# A nanobody against a putative secreted protein from Sagittula

A glutamate stood out at this site, an acidic side chain on a short helix with alanine and valine for neighbours. It belonged to the target, a putative secreted protein from Sagittula, possibly represented here by a single domain. All structures and binding effects below came from computation, and experiments might tell a different story.

Target sequence: MRQAWILTLVIPALAACQPVPDARDPAPVCAAGQFAGLVGQPVAEAAVVPEPKRIIRPGDMITEDYRLDRTNVYLDAQDVITTLKCG

Starting nanobody: QVQLQESGGGLVQSGGSLRLSCAASRNIGDFLLIGWYRQAPGNQRELVASIFRSGKTYYVDSVKGRFTISRDIAENTVYLQMNSLNPEDTAVYYCKGLLLIGGLILHYWGKGTQVTVSS

A model of the two together, with the target as the first chain:
Amino acid sequence: MRQAWILTLVIPALAACQPVPDARDPAPVCAAGQFAGLVGQPVAEAAVVPEPKRIIRPGDMITEDYRLDRTNVYLDAQDVITTLKCG
Amino acid sequence: QVQLQESGGGLVQSGGSLRLSCAASRNIGDFLLIGWYRQAPGNQRELVASIFRSGKTYYVDSVKGRFTISRDIAENTVYLQMNSLNPEDTAVYYCKGLLLIGGLILHYWGKGTQVTVSS
């Protein structure tokens, strides 16, 4: 009897469905709320805002990608912080 | 109560040097940043230099290479070494600290110290 070699396919356990996080799991959030007190300050102070972040000046083209964890720091024409928003 | 107290201002001739000190009433390692601002008569208060909690520093272009910000955590003091002073550096210099307390950004200012640079 010729024994056919048994290819033991170790099928990696497919993580087919992860449970949906319940309402008590914190969603990833950006730092905009925590750092809202920077409004009115010069752009140099935005260095205290945690990554991921981006600095947005008047007329900048911003990407359409939305990142819940990214803090957008908006400036006026004098490089003064005007608004912080997630995105 | 958080307090910042500046010292070391005075009158100096053009080309001279001064060292400003900003003494804090709490551990300076707790501040997100401590910085120096200055205000000449008739002008808005402007940023000069900052030192961040990480130890990273920032300088405005007009003072780069002449001014150095540093800190001594054991003495709870931030310093501004000002070299090659010129009359345009004449101003009241203010220490400013930034804290995050209870989820809020809080700003603290010293009373200021006068720096006068004569020609």

Numbering ran sequentially along each chain, with no antibody scheme applied. The glutamate was the target's Glu45, which formed a salt bridge with the binder's Lys96 and a hydrogen bond with its framework residue Tyr37. Each variant was made from, and compared with, the template, meaning the best design up to that point.

## Gly103 to Asn

For Gly103 to Asn in the binder's CDR3, the prediction was that binding held. Glycine had only grazed the target's Gln34, and asparagine grazed Gly33 and Gln34, while the binder's Leu100 gained contact with target Phe35. This peripheral position apparently had room for an amide but little use for it. The template was unchanged.

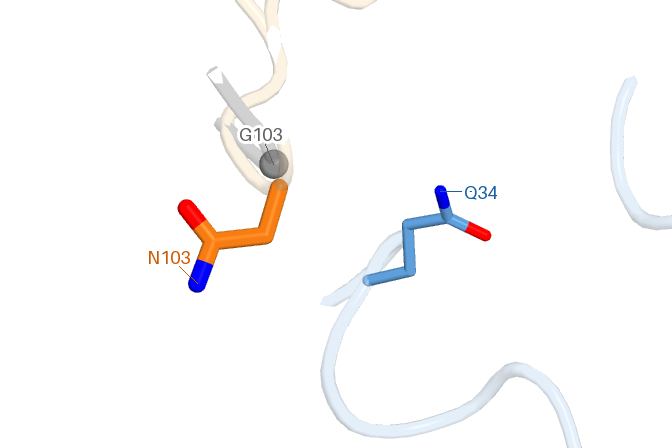
Gly103 to Asn beside target Gln34, with the old side chain gray, the new one orange and target residues blue. Here and below, any dashes link polar atoms that lie close in one sampled model; only those that persist from model to model count as bonds in the text.

## Gly29 to Leu, Arg53 to Ala and His107 to Ile

Gly29 to Leu, Arg53 to Ala and His107 to Ile in the binder were together expected to raise affinity. Positions 29 in CDR1 and 53 in CDR2 had no lasting target contact before or after. In CDR3, His107 had donated a hydrogen bond to the backbone of target Gly37 and rested against Gln41; isoleucine kept only the Gln41 contact. That bond was evidently dispensable, but no single substitution could be credited. This variant became the template.

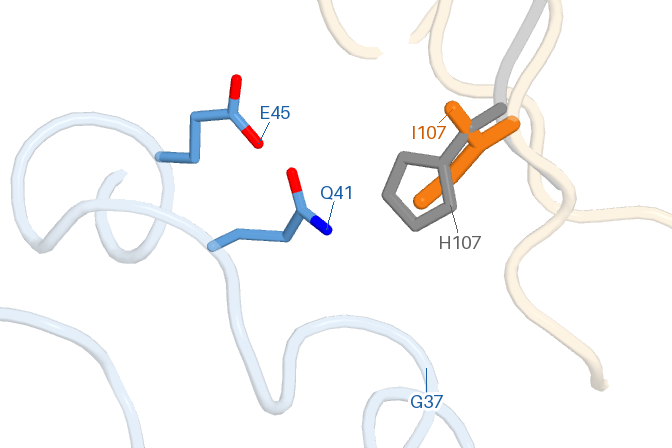
His107 to Ile with target Gly37, Gln41 and Glu45.

## Leu33 to Tyr, Leu98 to Ile and Ile105 to Tyr

The variant combining Leu33 to Tyr, Leu98 to Ile and Ile105 to Tyr was predicted to bind far worse. Leu33 in CDR1 had lain against the target's Glu45, while in CDR3 Leu98 had met Leu38 and Ile105 had covered Phe35 and Gly37. The altered binder could not be placed reliably. The larger tyrosines may have crowded a close fit, though the three effects were inseparable. The template stayed.

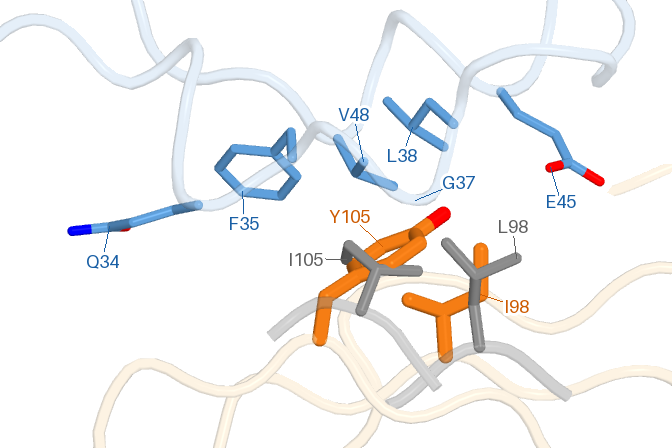
Ile105 to Tyr and Leu98 to Ile with target Phe35, Gly37, Leu38 and nearby residues.

## Leu98 to Met, Leu100 to His and Leu104 to Tyr

With Leu98 to Met, Leu100 to His and Leu104 to Tyr, all in CDR3, modelled binding held steady. Methionine, flexible and nonpolar, kept the contact with target Leu38 and also reached Glu45. His100 lay more fully against Gln34 and Phe35 than leucine had, while Tyr104 lost leucine's faint touch on Gln34. Gains and losses may have cancelled, and none of the three was kept.

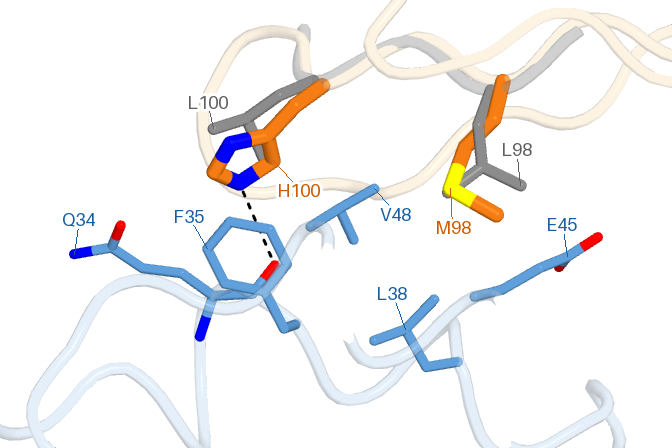
Leu98 to Met and Leu100 to His with target Gln34, Phe35, Leu38, Glu45 and Val48.

## Leu32 to Pro

Leu32 to Pro in the binder's CDR1 was expected to leave affinity intact. Proline, compact and nonpolar, touched the target's Val48 as leucine had. Elsewhere, binder Leu98 gained contact with Val48 and binder Ile105 lost contact with Gly37. The template kept leucine.

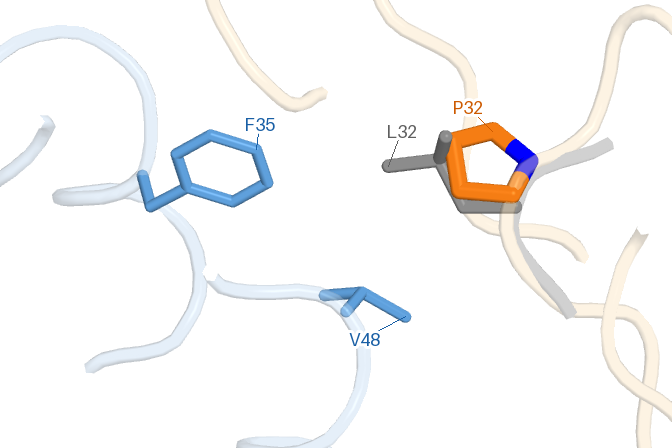
Leu32 to Pro with target Phe35 and Val48.

## Tyr58 to Asp

The Tyr58 to Asp variant was predicted to bind much more weakly. This CDR2 tyrosine had rested on the target's Ala44, which the short aspartate scarcely reached. A methyl group suits an aromatic ring better than a carboxylate, and negative charge near target Glu45 may have added a penalty. Tyrosine was retained.

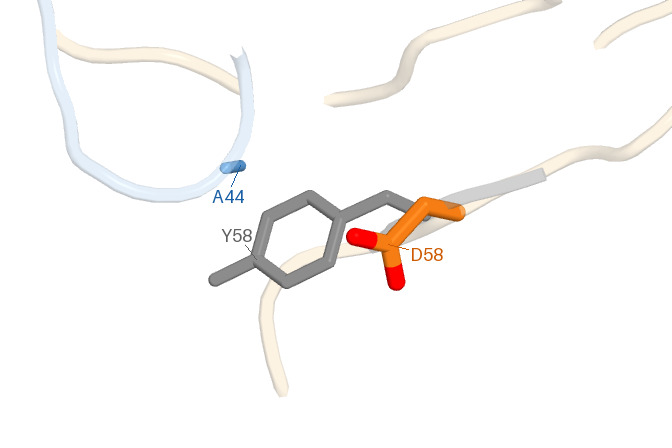
Tyr58 to Asp with target Ala44.

## Leu106 to Gln

For Leu106 to Gln in CDR3, computed binding improved. Neither side chain made a persistent contact with the target, so contacts did not explain the gain; an effect on the loop's shape or exposure to water was possible. This variant became the template. In its model, the neighbouring Ile105 shared a backbone hydrogen bond with target Gln34, and binder Leu98 touched the target only lightly.

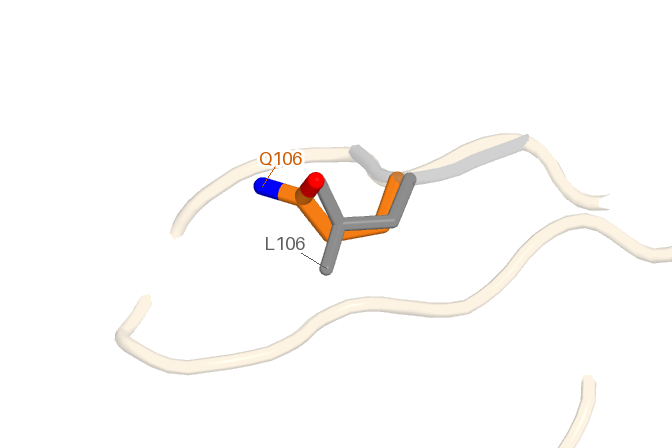
Leu106 to Gln, with no target residue near enough to be drawn.

## Phe52 to Tyr, Lys96 to Leu and Gly103 to Ser

Phe52 to Tyr, Lys96 to Leu and Gly103 to Ser in the binder were expected to lower affinity sharply. Phe52 in CDR2 had covered the target's Ala47 and Val48, and Gly103 had skimmed Gln34. Lys96 in CDR3 had bonded to Gln41 and Glu45, which leucine could not do. No dependable arrangement of the complex emerged. The lost charge was a plausible cause, although this variant did not isolate it. All three were dropped.

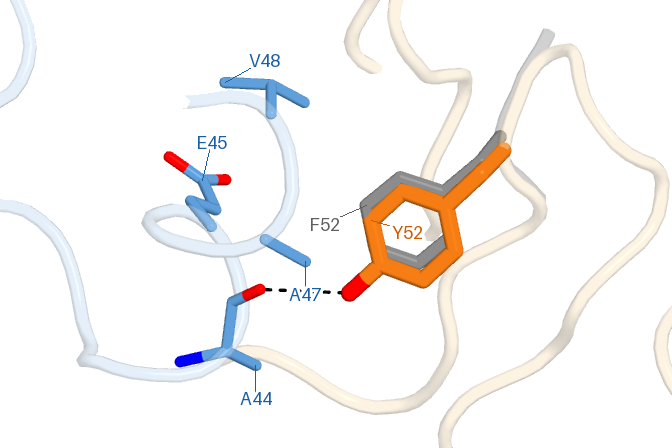
Phe52 to Tyr with target Ala44, Glu45, Ala47 and Val48.

## Lys96 to Ile

The Lys96 to Ile variant was predicted to bind far worse, and its position on the target was uncertain. This single substitution removed both the salt bridge to target Glu45 and the hydrogen bond to Gln41. Covering a carboxylate without a compensating charge is costly, which probably explained the loss and would also have applied to leucine here. Lysine stayed.

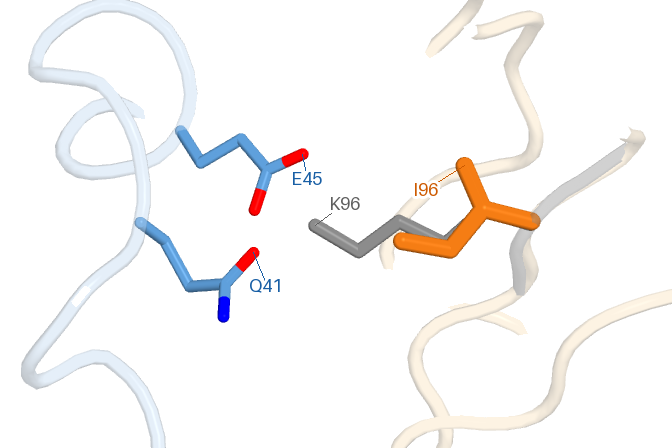
Lys96 to Ile, laid onto the template's pose, with target Gln41 and Glu45.

## Leu98 to His

With Leu98 to His, modelled binding worsened greatly. In the template, this CDR3 leucine had brushed the target's Leu38, Glu45 and Val48. Histidine instead formed a hydrogen bond to Glu45. That glutamate already had partners, and a polar ring probably fitted poorly beside the target's leucine and valine. The substitution was discarded.

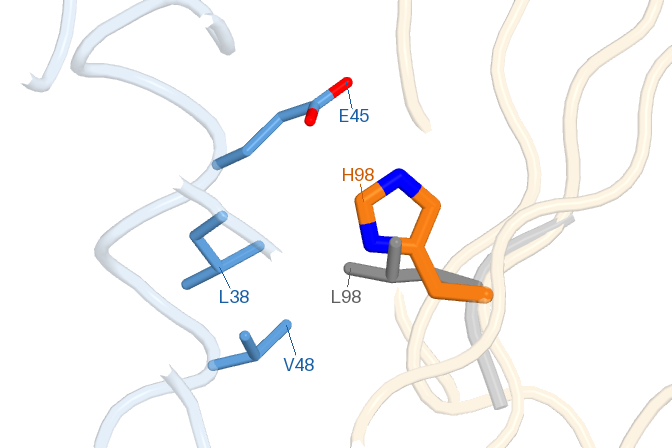
Leu98 to His with target Leu38, Glu45 and Val48.

## Leu104 to Asn

Leu104 to Asn in the binder was expected to leave affinity much as it was. Both side chains merely skimmed the target's Gly33 and Gln34, suggesting that this CDR3 position buried too little surface for polarity to matter. The template was unchanged.

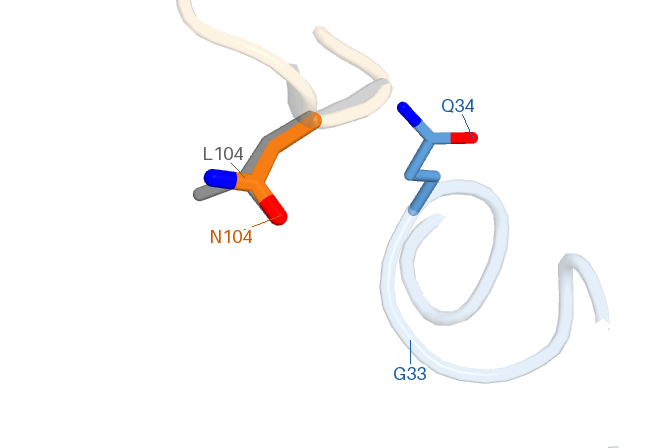
Leu104 to Asn with target Gly33 and Gln34.

## Leu33 to Lys, Leu104 to Val and Ile105 to Ser

The variant carrying Leu33 to Lys, Leu104 to Val and Ile105 to Ser was predicted to bind far worse, and it had no reliable placement. Leu33 had sat against the target's Glu45 and Val48, Ile105 had covered Phe35 and Gly37, and Leu104 had been marginal. A lysine near Glu45 might seem attractive, but this one also brought charge beside Val48, while serine offered Phe35 little nonpolar surface. Either could have contributed, and the template stayed.

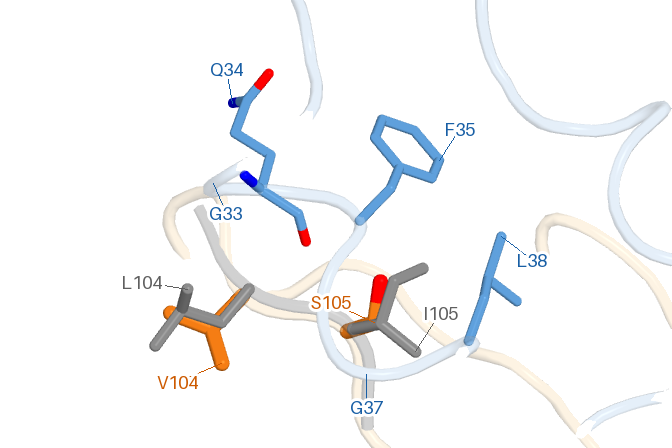
Ile105 to Ser and Leu104 to Val, laid onto the template's pose, with target Gly33, Gln34, Phe35, Gly37 and Leu38.

## Leu104 to Phe

For Leu104 to Phe, predicted binding held. The ring settled against the target's Gly33 and Gln34, where leucine had made only glancing contact. Extra packing on this fairly polar edge seemed to be worth little, and leucine remained.

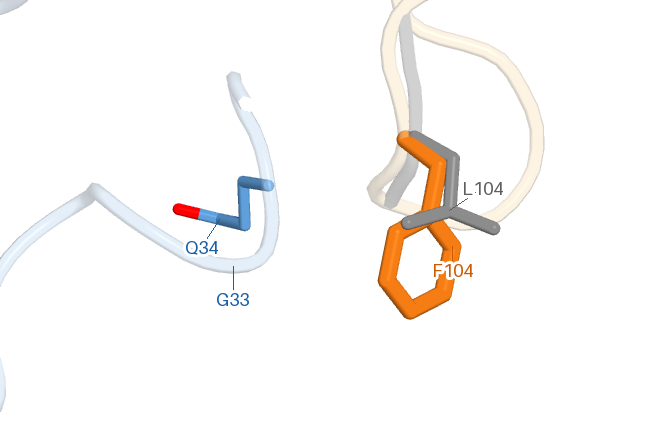
Leu104 to Phe with target Gly33 and Gln34.

## Leu32 to Phe

Leu32 to Phe in the binder was expected to lower affinity. Both residues contacted the target's Phe35 and Val48, so the partners alone did not account for the loss. Since proline had been tolerated, this CDR1 position may have suited a compact side chain better than a bulky aromatic one. Leucine was kept.

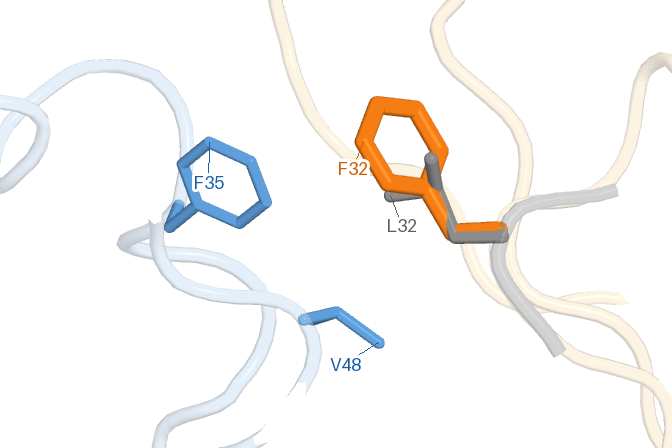
Leu32 to Phe with target Phe35 and Val48.

## Leu98 to Tyr

The Leu98 to Tyr variant was predicted to bind much worse. Tyrosine turned leucine's light touches into firm contact with the target's Leu38, Glu45 and Val48, and added hydrogen bonds to Gln41 and Glu45. Those two residues were also the partners of binder Lys96. Like histidine, the polar ring may have intruded on that arrangement, whereas methionine need not have. The template stayed.

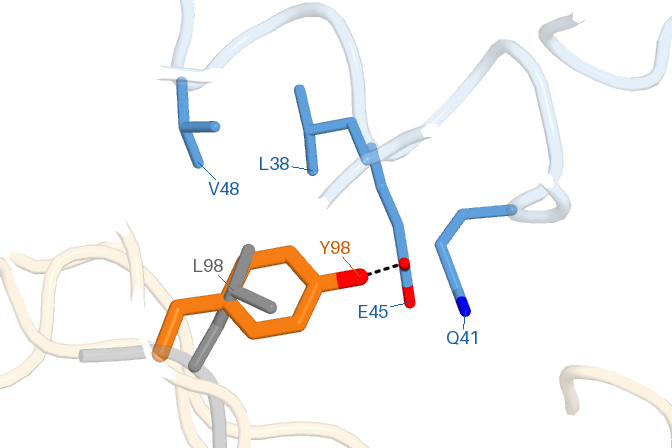
Leu98 to Tyr with target Leu38, Gln41, Glu45 and Val48.

## Phe52 to Gly, Leu98 to Thr and Leu104 to Phe

With Phe52 to Gly, Leu98 to Thr and Leu104 to Phe, computed binding fell steeply. Glycine gave up the contacts with target Ala47 and Val48, Thr98 hydrogen-bonded to Glu45, and Phe104 again lay on Gly33 and Gln34. The binder also gained a backbone hydrogen bond from Gly103 to Gln34 and a contact between Ile105 and Leu38. Because Phe104 alone had been neutral, suspicion fell on the missing ring at 52, the polar group at 98, or both. Nothing was carried forward.

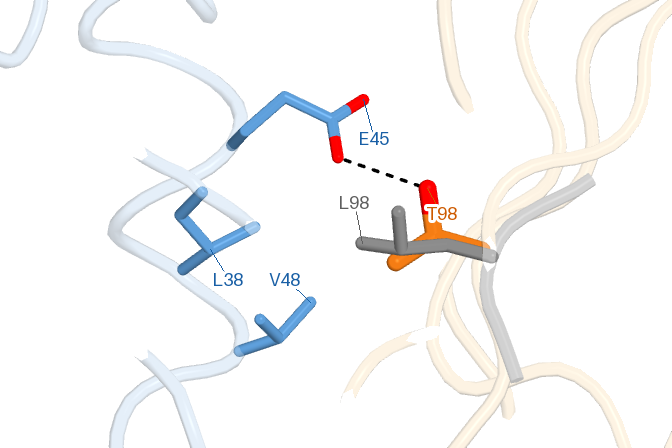
Leu98 to Thr with target Leu38, Glu45 and Val48.

## Phe52 to Met, Gly103 to His and Ile105 to Trp

Phe52 to Met, Gly103 to His and Ile105 to Trp in the binder were expected to reduce affinity severely. The model could not settle on a complex, so the fate of the old contacts with target Ala47, Val48, Gln34, Phe35 and Gly37 was unclear. Tryptophan may have been too large for a position held close by a backbone hydrogen bond, but the other substitutions could also have been responsible. The template was retained.

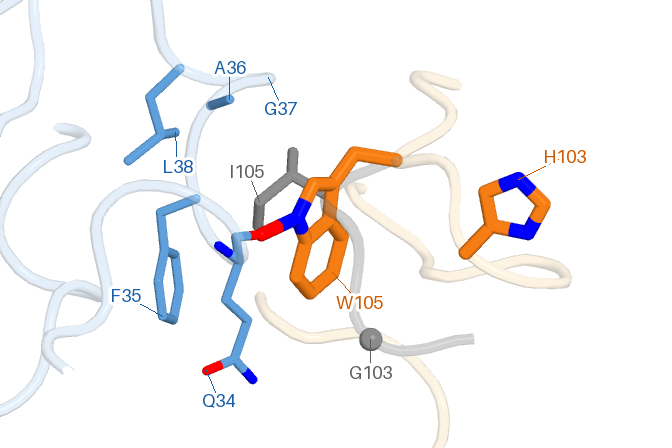
Ile105 to Trp and Gly103 to His with target Gln34, Phe35, Ala36, Gly37 and Leu38.

## Ile105 to Leu

The Ile105 to Leu variant was predicted to bind better. Leucine kept the backbone hydrogen bond to target Gln34 and the contacts with Phe35 and Gly37, and it also reached Leu38. It is the same size as isoleucine but branches one carbon farther from the backbone, which probably let it fit this nonpolar patch more closely. This variant became the template.

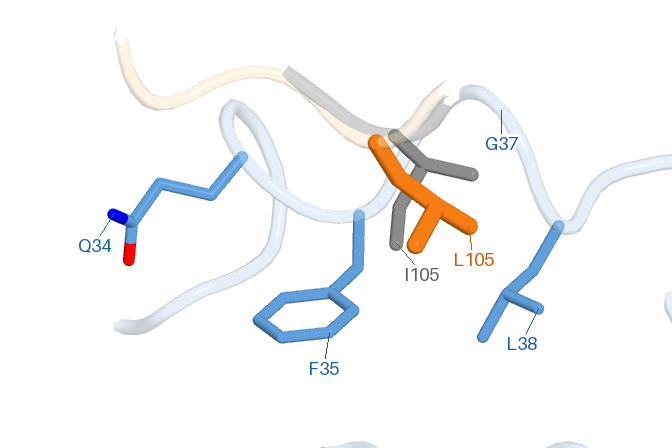
Ile105 to Leu with target Gln34, Phe35, Gly37 and Leu38.

## The final design

The best design overall carried Gly29 to Leu, Arg53 to Ala, Ile105 to Leu, Leu106 to Gln and His107 to Ile. It was predicted to bind far better than the starting nanobody, and its interface was modelled with confidence.

Final nanobody: QVQLQESGGGLVQSGGSLRLSCAASRNILDFLLIGWYRQAPGNQRELVASIFASGKTYYVDSVKGRFTISRDIAENTVYLQMNSLNPEDTAVYYCKGLLLIGGLLQIYWGKGTQVTVSS

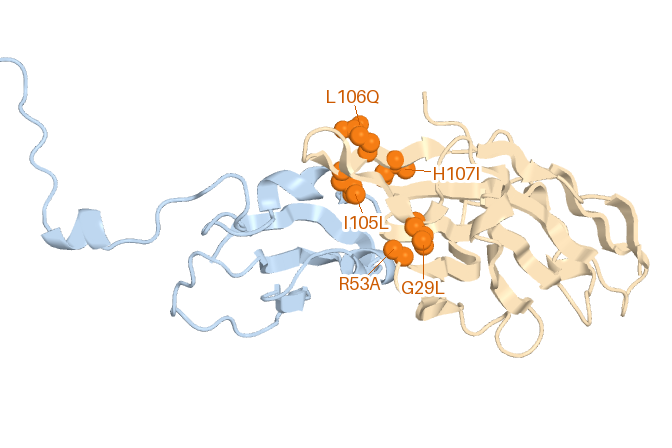
The final complex, with the target pale blue, the binder pale orange and the side chains that differ from the start as orange spheres.

## What this target wanted from a binder

The predictions favored a charged anchor surrounded by well-fitted nonpolar side chains. The anchor was the binder's Lys96, paired with target Glu45 and Gln41 and accompanied by binder Tyr37. Leucine at binder position 105 suited the target's Phe35, Gly37 and Leu38, and the ring of Tyr58 suited Ala44. Position 98 favored leucine or perhaps methionine, and position 32 leucine or proline. Binder Leu33 and Phe52 covered target Val48 and seemed worth keeping, although they were changed only in combinations. Binder Leu47, Leu100 and Ile107 completed the interface at target Pro42, Phe35 and Gln41, respectively.

The predictions argued against a nonpolar residue at 96, aspartate at 58, phenylalanine at 32 and polar rings at 98, even when those rings added hydrogen bonds. Position 104 accepted varied chemistry and position 103 accepted asparagine, with no gain at either, while glutamine was favored at 106 without touching the target.